Engineer: A tyrosine on a strand, with a helix nearby, marks the site this nanobody faces on the RQC P-site tRNA stabilizing factor from Helicobacter.

The target sequence is: MRIDKFLQSVGLVKRRVLATDMCNVGAVWLNGSCAKASKEVKAGDTISLHYLKGIEEYTILQIPALKNVPRKDTHLYIAPKTKE

The starting nanobody is: QWQLVESGGGLVQAGGSLRLSCTASGFTFSILIEGWYRQTAGNEREWVAFIGSGGLTHYADSVKGRFTISRDNAKNTVYLQMNSLKPEDTAVYYCAAFASPSGRYIDADEYWGQGTPVTVSS

Folding the sequences together gives this model.
Amino acid sequence: MRIDKFLQSVGLVKRRVLATDMCNVGAVWLNGSCAKASKEVKAGDTISLHYLKGIEEYTILQIPALKNVPRKDTHLYIAPKTKE
Amino acid sequence: QWQLVESGGGLVQAGGSLRLSCTASGFTFSILIEGWYRQTAGNEREWVAFIGSGGLTHYADSVKGRFTISRDNAKNTVYLQMNSLKPEDTAVYYCAAFASPSGRYIDADEYWGQGTPVTVSS
């Protein structure tokens, strides 16, 4: 699954077009490298969302089959990483 | 209601420089990442430069080495220093921000300024 689809599908980003723009401008990183919107993701990957104040990191647990994951099921697909 | 306000555009000769500014006013949302797009006549809007975590910058290949993005957090202002300007840099330059009420990407959207025209004459 493309990273822009994944971000929208699991509800980390509202719209796929927004996720695509985030990738283009360097806000989305995959496994420590800036990710193109077309980059495919897999279970075990780390997604980092960059913003002015810091970074939010998530581990991919599994790839969804659904176009949109129900809000109650998001925890099956991503887990936040805690920085200490 | 907050908005992005660009300034610093104008007419300049090739090889010249301009400094664009973008100030967010009426601040009620958190700006997550901020930068610049441009749109040339007859083309789609293209991204130019964005600034993010720790001042990390990301530039389009067409402007690397010539343009510099920076941010003054105290003034809530982002700058684009454009050096060695070429006629193909002629465009309307838009300030853009990904911003959200919660400060998280989960409820973020993309916001644009009105644009500031830049004309680079040969």

How do they meet?

Analyst: Every structure and outcome here is a model's prediction, plausible but untested by measurement. Numbering is sequential along each chain, not an antibody scheme.

That tyrosine is target Tyr51. The binder's CDR1 and CDR2 loops form backbone hydrogen bonds with target Leu52 and Tyr51 respectively, while framework residues Trp47 and Phe50 cover target Val25 on the helix. CDR3 spans helix and strands. Each variant is made from the baseline, meaning the best design so far.

Engineer: How do Asp107Trp and Glu110Leu, both in CDR3, change binding?

Analyst: They sharply erode predicted binding. Binder Asp107 only grazes target Lys14, and binder Glu110 lies against the similarly charged target Asp21. With both acids replaced by hydrophobic residues, the model cannot place the nanobody reliably, and neither edit can be blamed alone.

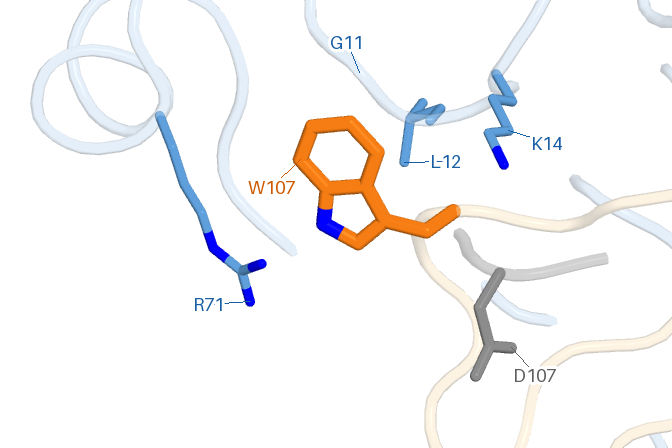
Asp107Trp is shown near target Gly11, Leu12 and Lys14, with the old side chain gray, the new one orange and target residues blue. Only one of the repeated predictions is pictured each time, with dashes for its possible hydrogen bonds; the text follows the consensus of the predictions, so the two can differ.

Engineer: Does Gly52Leu, in CDR2, gain or lose affinity?

Analyst: It gains predicted affinity and becomes the baseline. The glycine hardly reaches target Tyr51 and Leu52, whereas the leucine rests against target Gly26 and His50, probably filling space between the helix end and the strand. Its neighbors adjust: binder Ile33 moves from target Ala27 to Tyr51, binder Ile51 replaces Ile31 against target Leu52, and binder Ser53 gains a hydrogen bond to target His50.

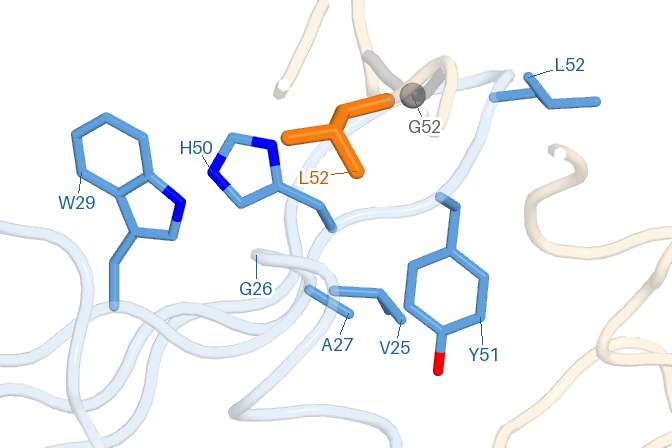
Gly52Leu is shown with target Gly26, Ala27, His50, Tyr51 and Leu52.

Engineer: Does Arg104Asn, in CDR3, leave binding better or worse?

Analyst: Far worse, the model predicts. Binder Arg104 forms a salt bridge with target Glu56 and a hydrogen bond with target Tyr58. The variant has no dependable docking arrangement. Asparagine is shorter and neutral, so the position likely needs arginine's reach, its charge or both.

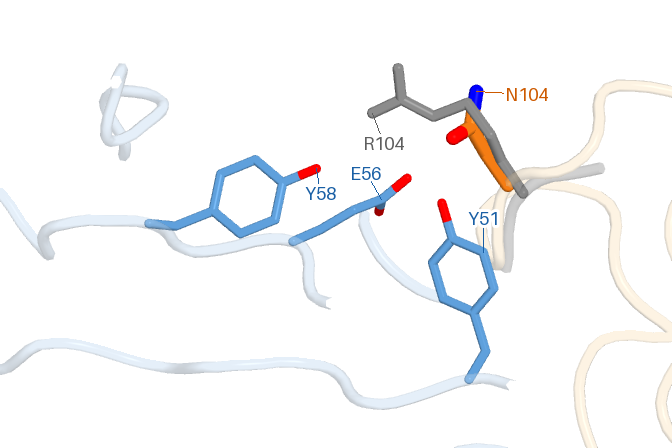
Arg104Asn is shown with target Tyr51, Glu56 and Tyr58.

Engineer: What does Tyr105Ser, next along the loop, do to binding?

Analyst: It severely weakens modelled binding. Binder Tyr105 nestles among target Met22, Leu49, His50 and Tyr51, hydrogen bonding to the His50 backbone. Serine keeps a hydroxyl but presumably cannot bridge helix and strand as the ring does, and the variant's placement becomes uncertain.

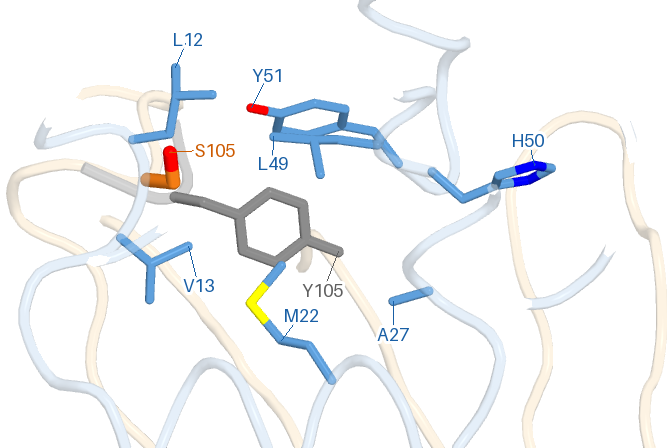
Tyr105Ser is overlaid on the earlier design's pose, near target Met22, Leu49, His50 and Tyr51.

Engineer: Is affinity gained or lost with Gly54Arg in CDR2 and Ile106Ser in CDR3?

Analyst: It is gained in the prediction, and both edits join the baseline. Binder Arg54 makes a backbone hydrogen bond with target Leu52, which the glycine only brushes. Binder Ser106 keeps isoleucine's backbone bond to target Leu12.

Elsewhere, binder Ile31, Leu52 and Tyr105 pick up target Leu52, Ala27 and Val13 respectively, while binder Trp47 loses a hydrogen bond to the target Asn24 backbone and binder Phe98 leaves target Val25. The loops may sit better overall, but neither edit can take the credit alone.

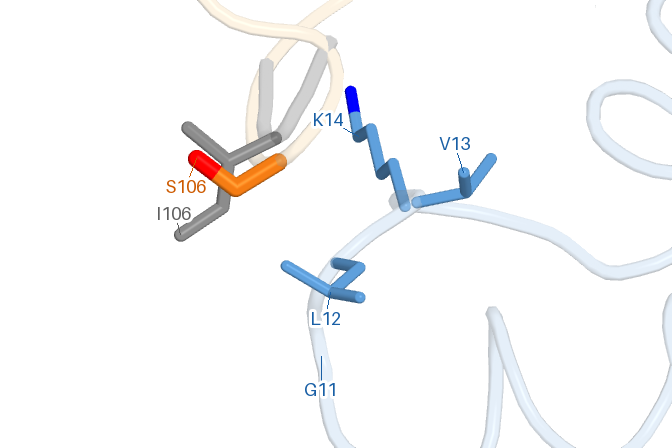
Ile106Ser is shown with target Gly11, Leu12, Val13 and Lys14.

Engineer: Is binding better or worse with Tyr105Asn?

Analyst: It is predicted to be much worse. Binder Tyr105 now also touches target Val13 and shares a backbone hydrogen bond with target Lys14. With asparagine, no trustworthy complex emerges. A small polar amide seems a poor substitute for a ring in these largely hydrophobic surroundings.

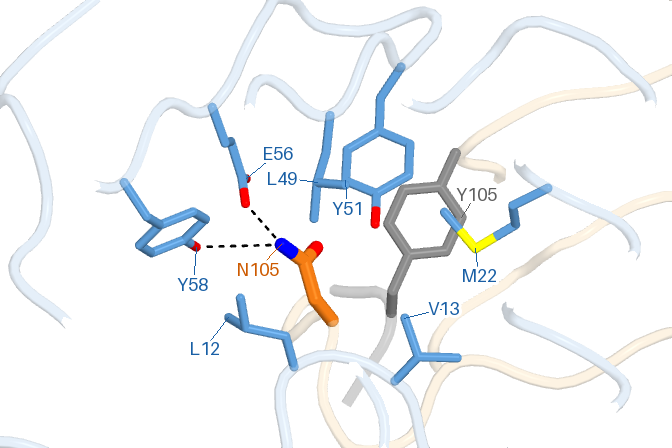
Tyr105Asn is shown with target Val13, Met22, Leu49 and Tyr51.

Engineer: How do Leu56Ala in CDR2 and Asp107Tyr in CDR3 affect binding?

Analyst: They greatly erode computed binding. Binder Leu56 only skims target Trp29 and His50, as binder Asp107 does target Lys14, yet the variant cannot be positioned with confidence. Such faint contacts do not explain the loss.

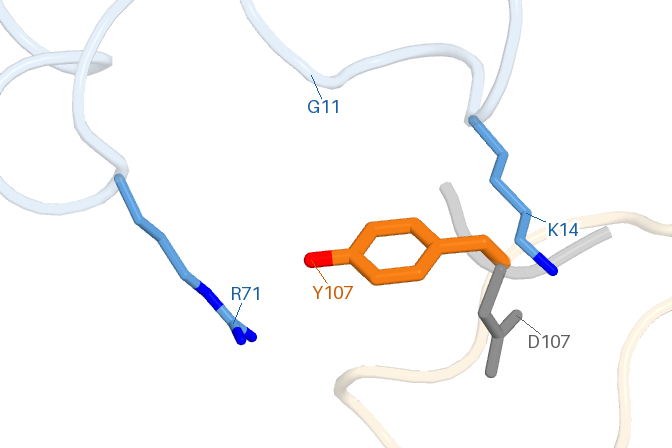
Asp107Tyr is overlaid on the earlier design's pose, near target Gly11, Lys14 and Arg71.

Engineer: Does Ala108Ile, in CDR3, gain or lose affinity?

Analyst: It loses a great deal of predicted affinity. Binder Ala108 makes only glancing contact with target Lys14 and Leu18, and the isoleucine variant has no reliable fit. A branched side chain might crowd the loop, though the contacts do not establish that.

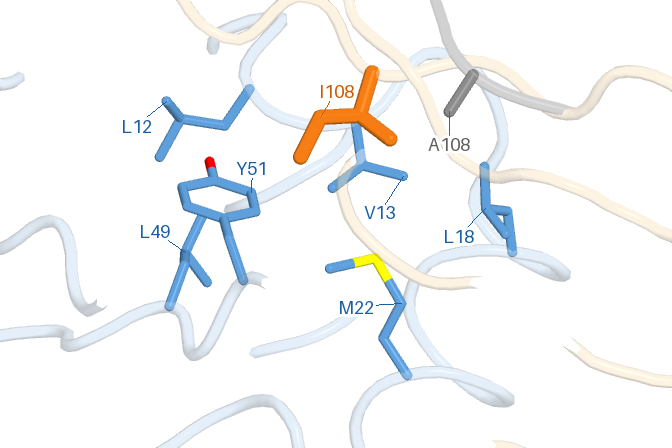
Ala108Ile is shown with target Leu12, Val13, Leu18 and Met22.

Engineer: Does Phe98Trp, also in CDR3, bind better or worse than the baseline?

Analyst: Far worse, by the model's account. Binder Phe98 lies along the target helix against Leu18, Asp21 and Met22. Tryptophan keeps Leu18 and Asp21 but misses Met22. Binder Ile33 also leaves target Tyr51, and binder His58 loses its bond to the target Val25 backbone, suggesting that the larger ring shifts the interface.

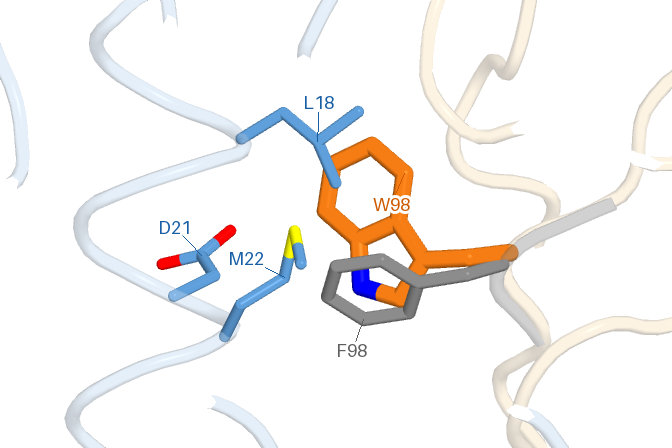
Phe98Trp is shown with target Leu18, Asp21 and Met22.

Engineer: How does binding change with Phe98Leu and Asp107Ser?

Analyst: It falls steeply in the prediction. Of phenylalanine's partners, leucine retains only target Leu18, and binder Tyr105 stops leaning on target His50. Binder Ser107, like the aspartate, scarcely meets target Lys14. Reduced coverage of the helix is a plausible cause, but the edits are not separated.

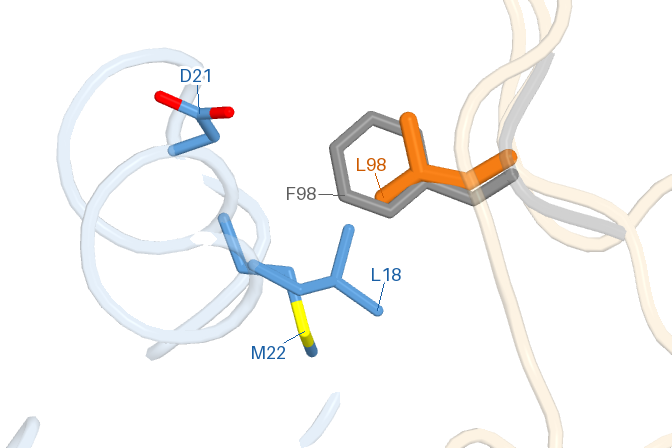
Phe98Leu is shown with target Leu18, Asp21 and Met22.

Engineer: Does pairing Leu32Asp in CDR1 with Tyr105Thr gain or lose affinity?

Analyst: A large loss is expected. Binder Leu32 rests on target Tyr51 and shares a backbone hydrogen bond with target Leu52, while binder Tyr105 contacts the same strand. The variant finds no convincing orientation. Putting a charge against target Tyr51 and removing the binder's ring could each contribute.

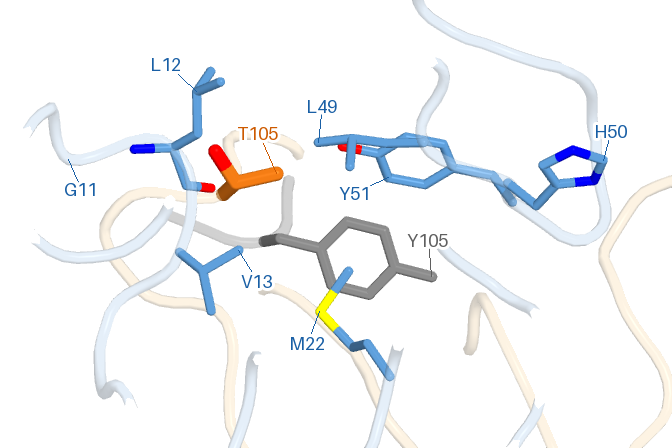
Tyr105Thr is overlaid on the earlier design's pose, near target Val13, Met22, Leu49 and Tyr51.

Engineer: Does Tyr105Ile leave binding better or worse?

Analyst: Much worse, as modelled. Isoleucine still touches target Met22 and Tyr51, but gives up Val13, Leu49, His50 and the tyrosine's hydrogen bonds. In CDR2, binder Ser53 leaves target Ile55, and binder Arg54 and His58 lose bonds to the backbones of target Leu52 and Gly26 respectively. Hydrophobicity alone apparently cannot replace tyrosine's shape and reach.

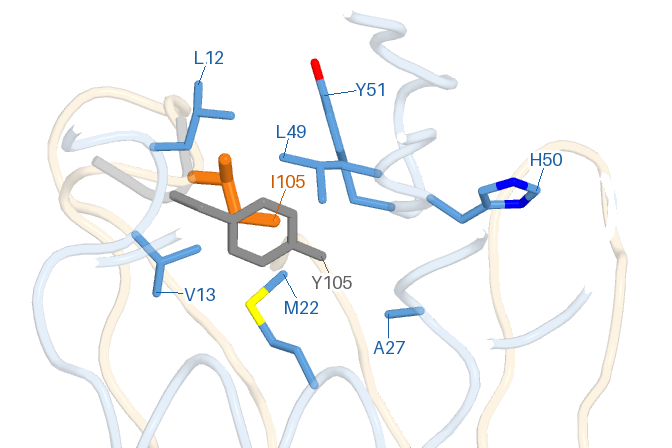
Tyr105Ile is shown with target Val13, Met22, Leu49, His50 and Tyr51.

Engineer: What does Glu110Gly do to binding?

Analyst: It leaves predicted binding about as is, so the baseline stands. Binder Glu110 holds a negative charge near target Asp21. Glycine removes it and just grazes target Leu18, while binder Phe98 regains target Val25. Relieving that repulsion seems insufficient, or perhaps added flexibility offsets it.

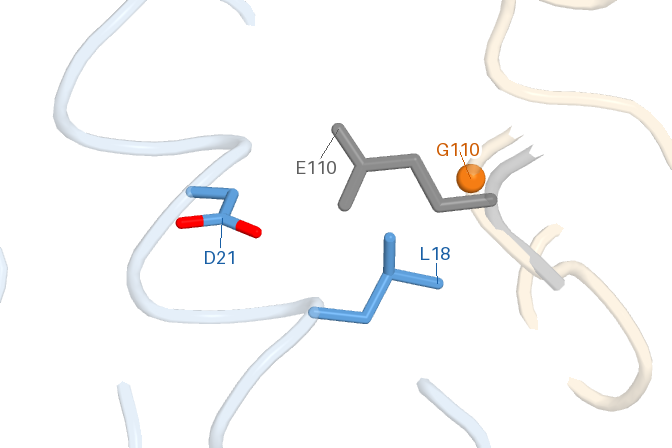
Glu110Gly is shown with target Leu18 and Asp21.

Engineer: Does Ser53Phe, in CDR2, gain or lose affinity?

Analyst: It loses affinity in the model. Phenylalanine keeps the backbone bond to target Tyr51 and contact with target Gly54 and Ile55, and adds Lys53. However, it forfeits serine's hydrogen bond and packing with target His50. Binder Glu110 now presses on target Asp21, and binder Ile31 and Arg54 lose their hold on target Leu52. The bulk probably unsettles a close fit.

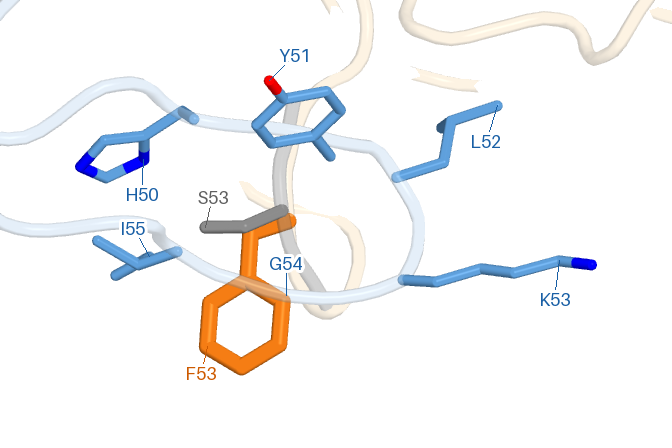
Ser53Phe is shown with the target segment from His50 to Ile55.

Engineer: Is binding better or worse with Ile33Val in CDR1 and Phe98Tyr?

Analyst: Worse, the prediction says. Binder Val33 touches target Tyr51 as isoleucine does. Binder Tyr98 retains phenylalanine's helix contacts and adds target Val25, but binder Tyr105 loses its packing against target His50. That loss may matter, though the contacts single out neither edit.

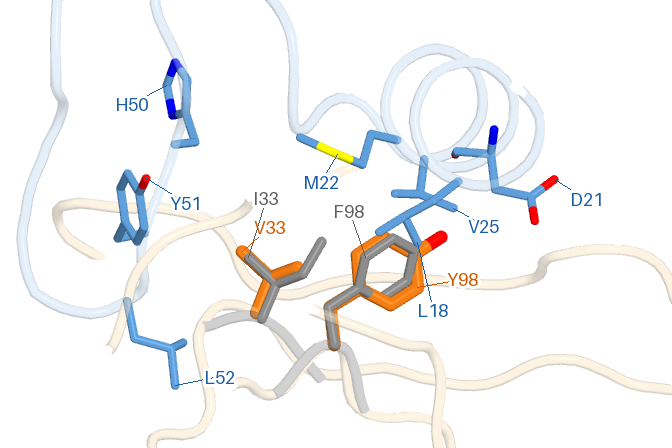
Phe98Tyr and Ile33Val are shown with target Leu18, Asp21, Met22, Val25 and Tyr51.

Engineer: How does Glu110Lys change binding?

Analyst: It boosts predicted binding and is carried into the baseline. Where glutamate sets a like charge beside target Asp21, lysine forms a salt bridge. Since glycine makes little difference here, the benefit likely comes from creating an attraction more than from removing a repulsion.

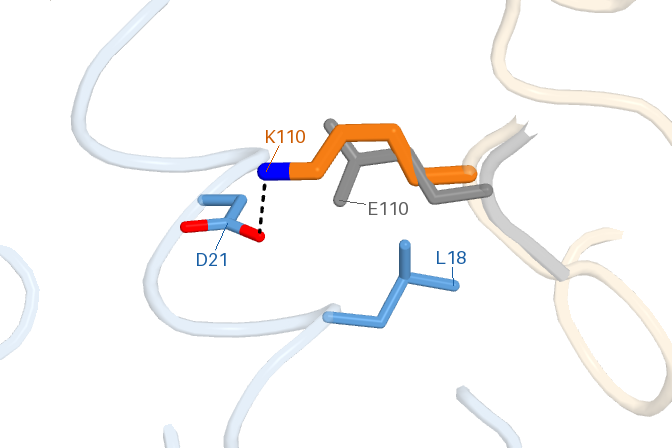
Glu110Lys is shown with target Leu18 and Asp21.

Engineer: Is affinity gained or lost with His58Tyr in CDR2 and Lys110Tyr?

Analyst: Computed affinity drops sharply. Binder His58 hydrogen bonds to the backbones of target Val25 and Gly26. Tyrosine still touches both and reaches target Cys34, but lacks those bonds. Binder Tyr110 trades the salt bridge for a hydrogen bond to target Asp21 and packing against it and Leu18. Binder Ser53 also loses packing with target His50. The new contacts seem not to repay the lost polar ones, though each edit's share is unknown.

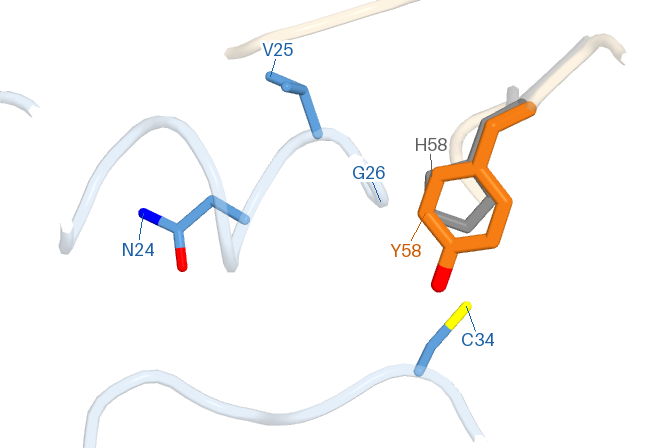
His58Tyr is shown with target Asn24, Val25, Gly26 and Cys34.

Engineer: Do Ser53Ala in CDR2 and Asp109Glu in CDR3 leave binding better or worse?

Analyst: Neither; predicted binding is about equal, and the baseline stays. Binder Ala53 keeps serine's packing and hydrogen bonds to target His50 and Tyr51 through its backbone. Binder Glu109 forms salt bridges with target Lys14 and Arg15, where aspartate only brushes Lys14 and Leu18. Binder Arg54 loses its bond to target Leu52. These effects may cancel, or each may be small.

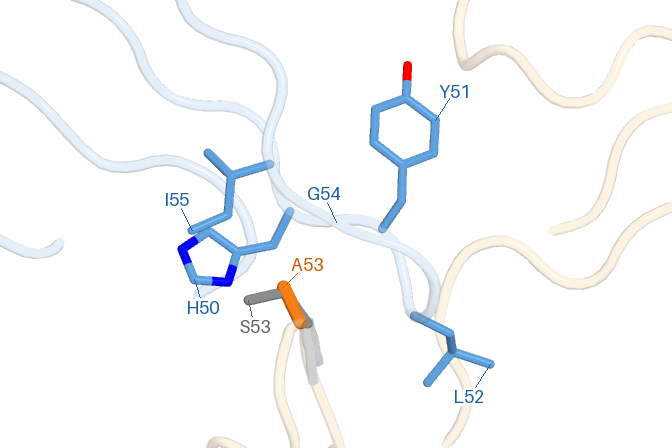
Ser53Ala is shown with target His50, Tyr51, Leu52, Gly54 and Ile55.

Engineer: Which design ranks highest overall?

Analyst: The one carrying Gly52Leu, Gly54Arg, Ile106Ser and Glu110Lys. Its predicted binding is far better than the start's, and its interface is modelled with confidence.

Its sequence is: QWQLVESGGGLVQAGGSLRLSCTASGFTFSILIEGWYRQTAGNEREWVAFILSRGLTHYADSVKGRFTISRDNAKNTVYLQMNSLKPEDTAVYYCAAFASPSGRYSDADKYWGQGTPVTVSS

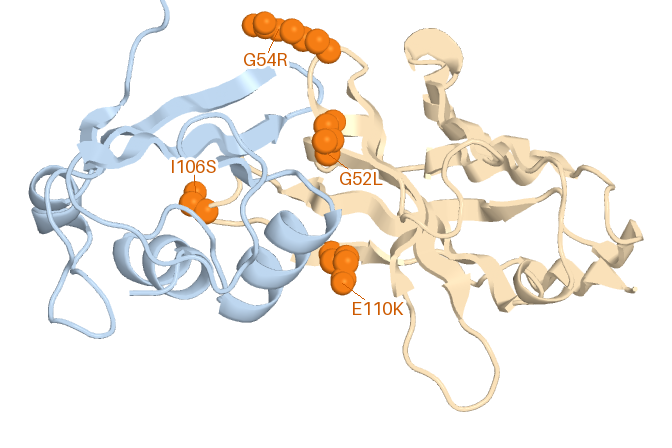
The whole final complex is shown with the target pale blue, the binder pale orange and side chains that differ from the start as orange spheres.

Engineer: What does this target want from a binder?

Analyst: In CDR3, the predictions favor tyrosine at 105, between the target's helix and strand, and phenylalanine at 98, against target Leu18, Asp21 and Met22. They also favor long, positive side chains facing the target's acids: binder Arg104 for target Glu56, and binder Lys110 for target Asp21.

In CDR2, they favor leucine at 52 against target Gly26, Ala27 and His50, a small residue at 53, and probably histidine at 58 to bond with the target backbone. Backbone hydrogen bonds from binder positions 32, 53, 54 and 106 hold the loops against the target, while binder Trp47 and Phe50 cover target Val25. Binder Arg54 and Ser106 are supported only as a pair.

The predictions argue against shrinking binder Tyr105 or Arg104, resizing Phe98, or adding bulk at 53 or 108. Aromatic residues at binder position 107 and an acid at 32 also look risky, though each appears only alongside another edit.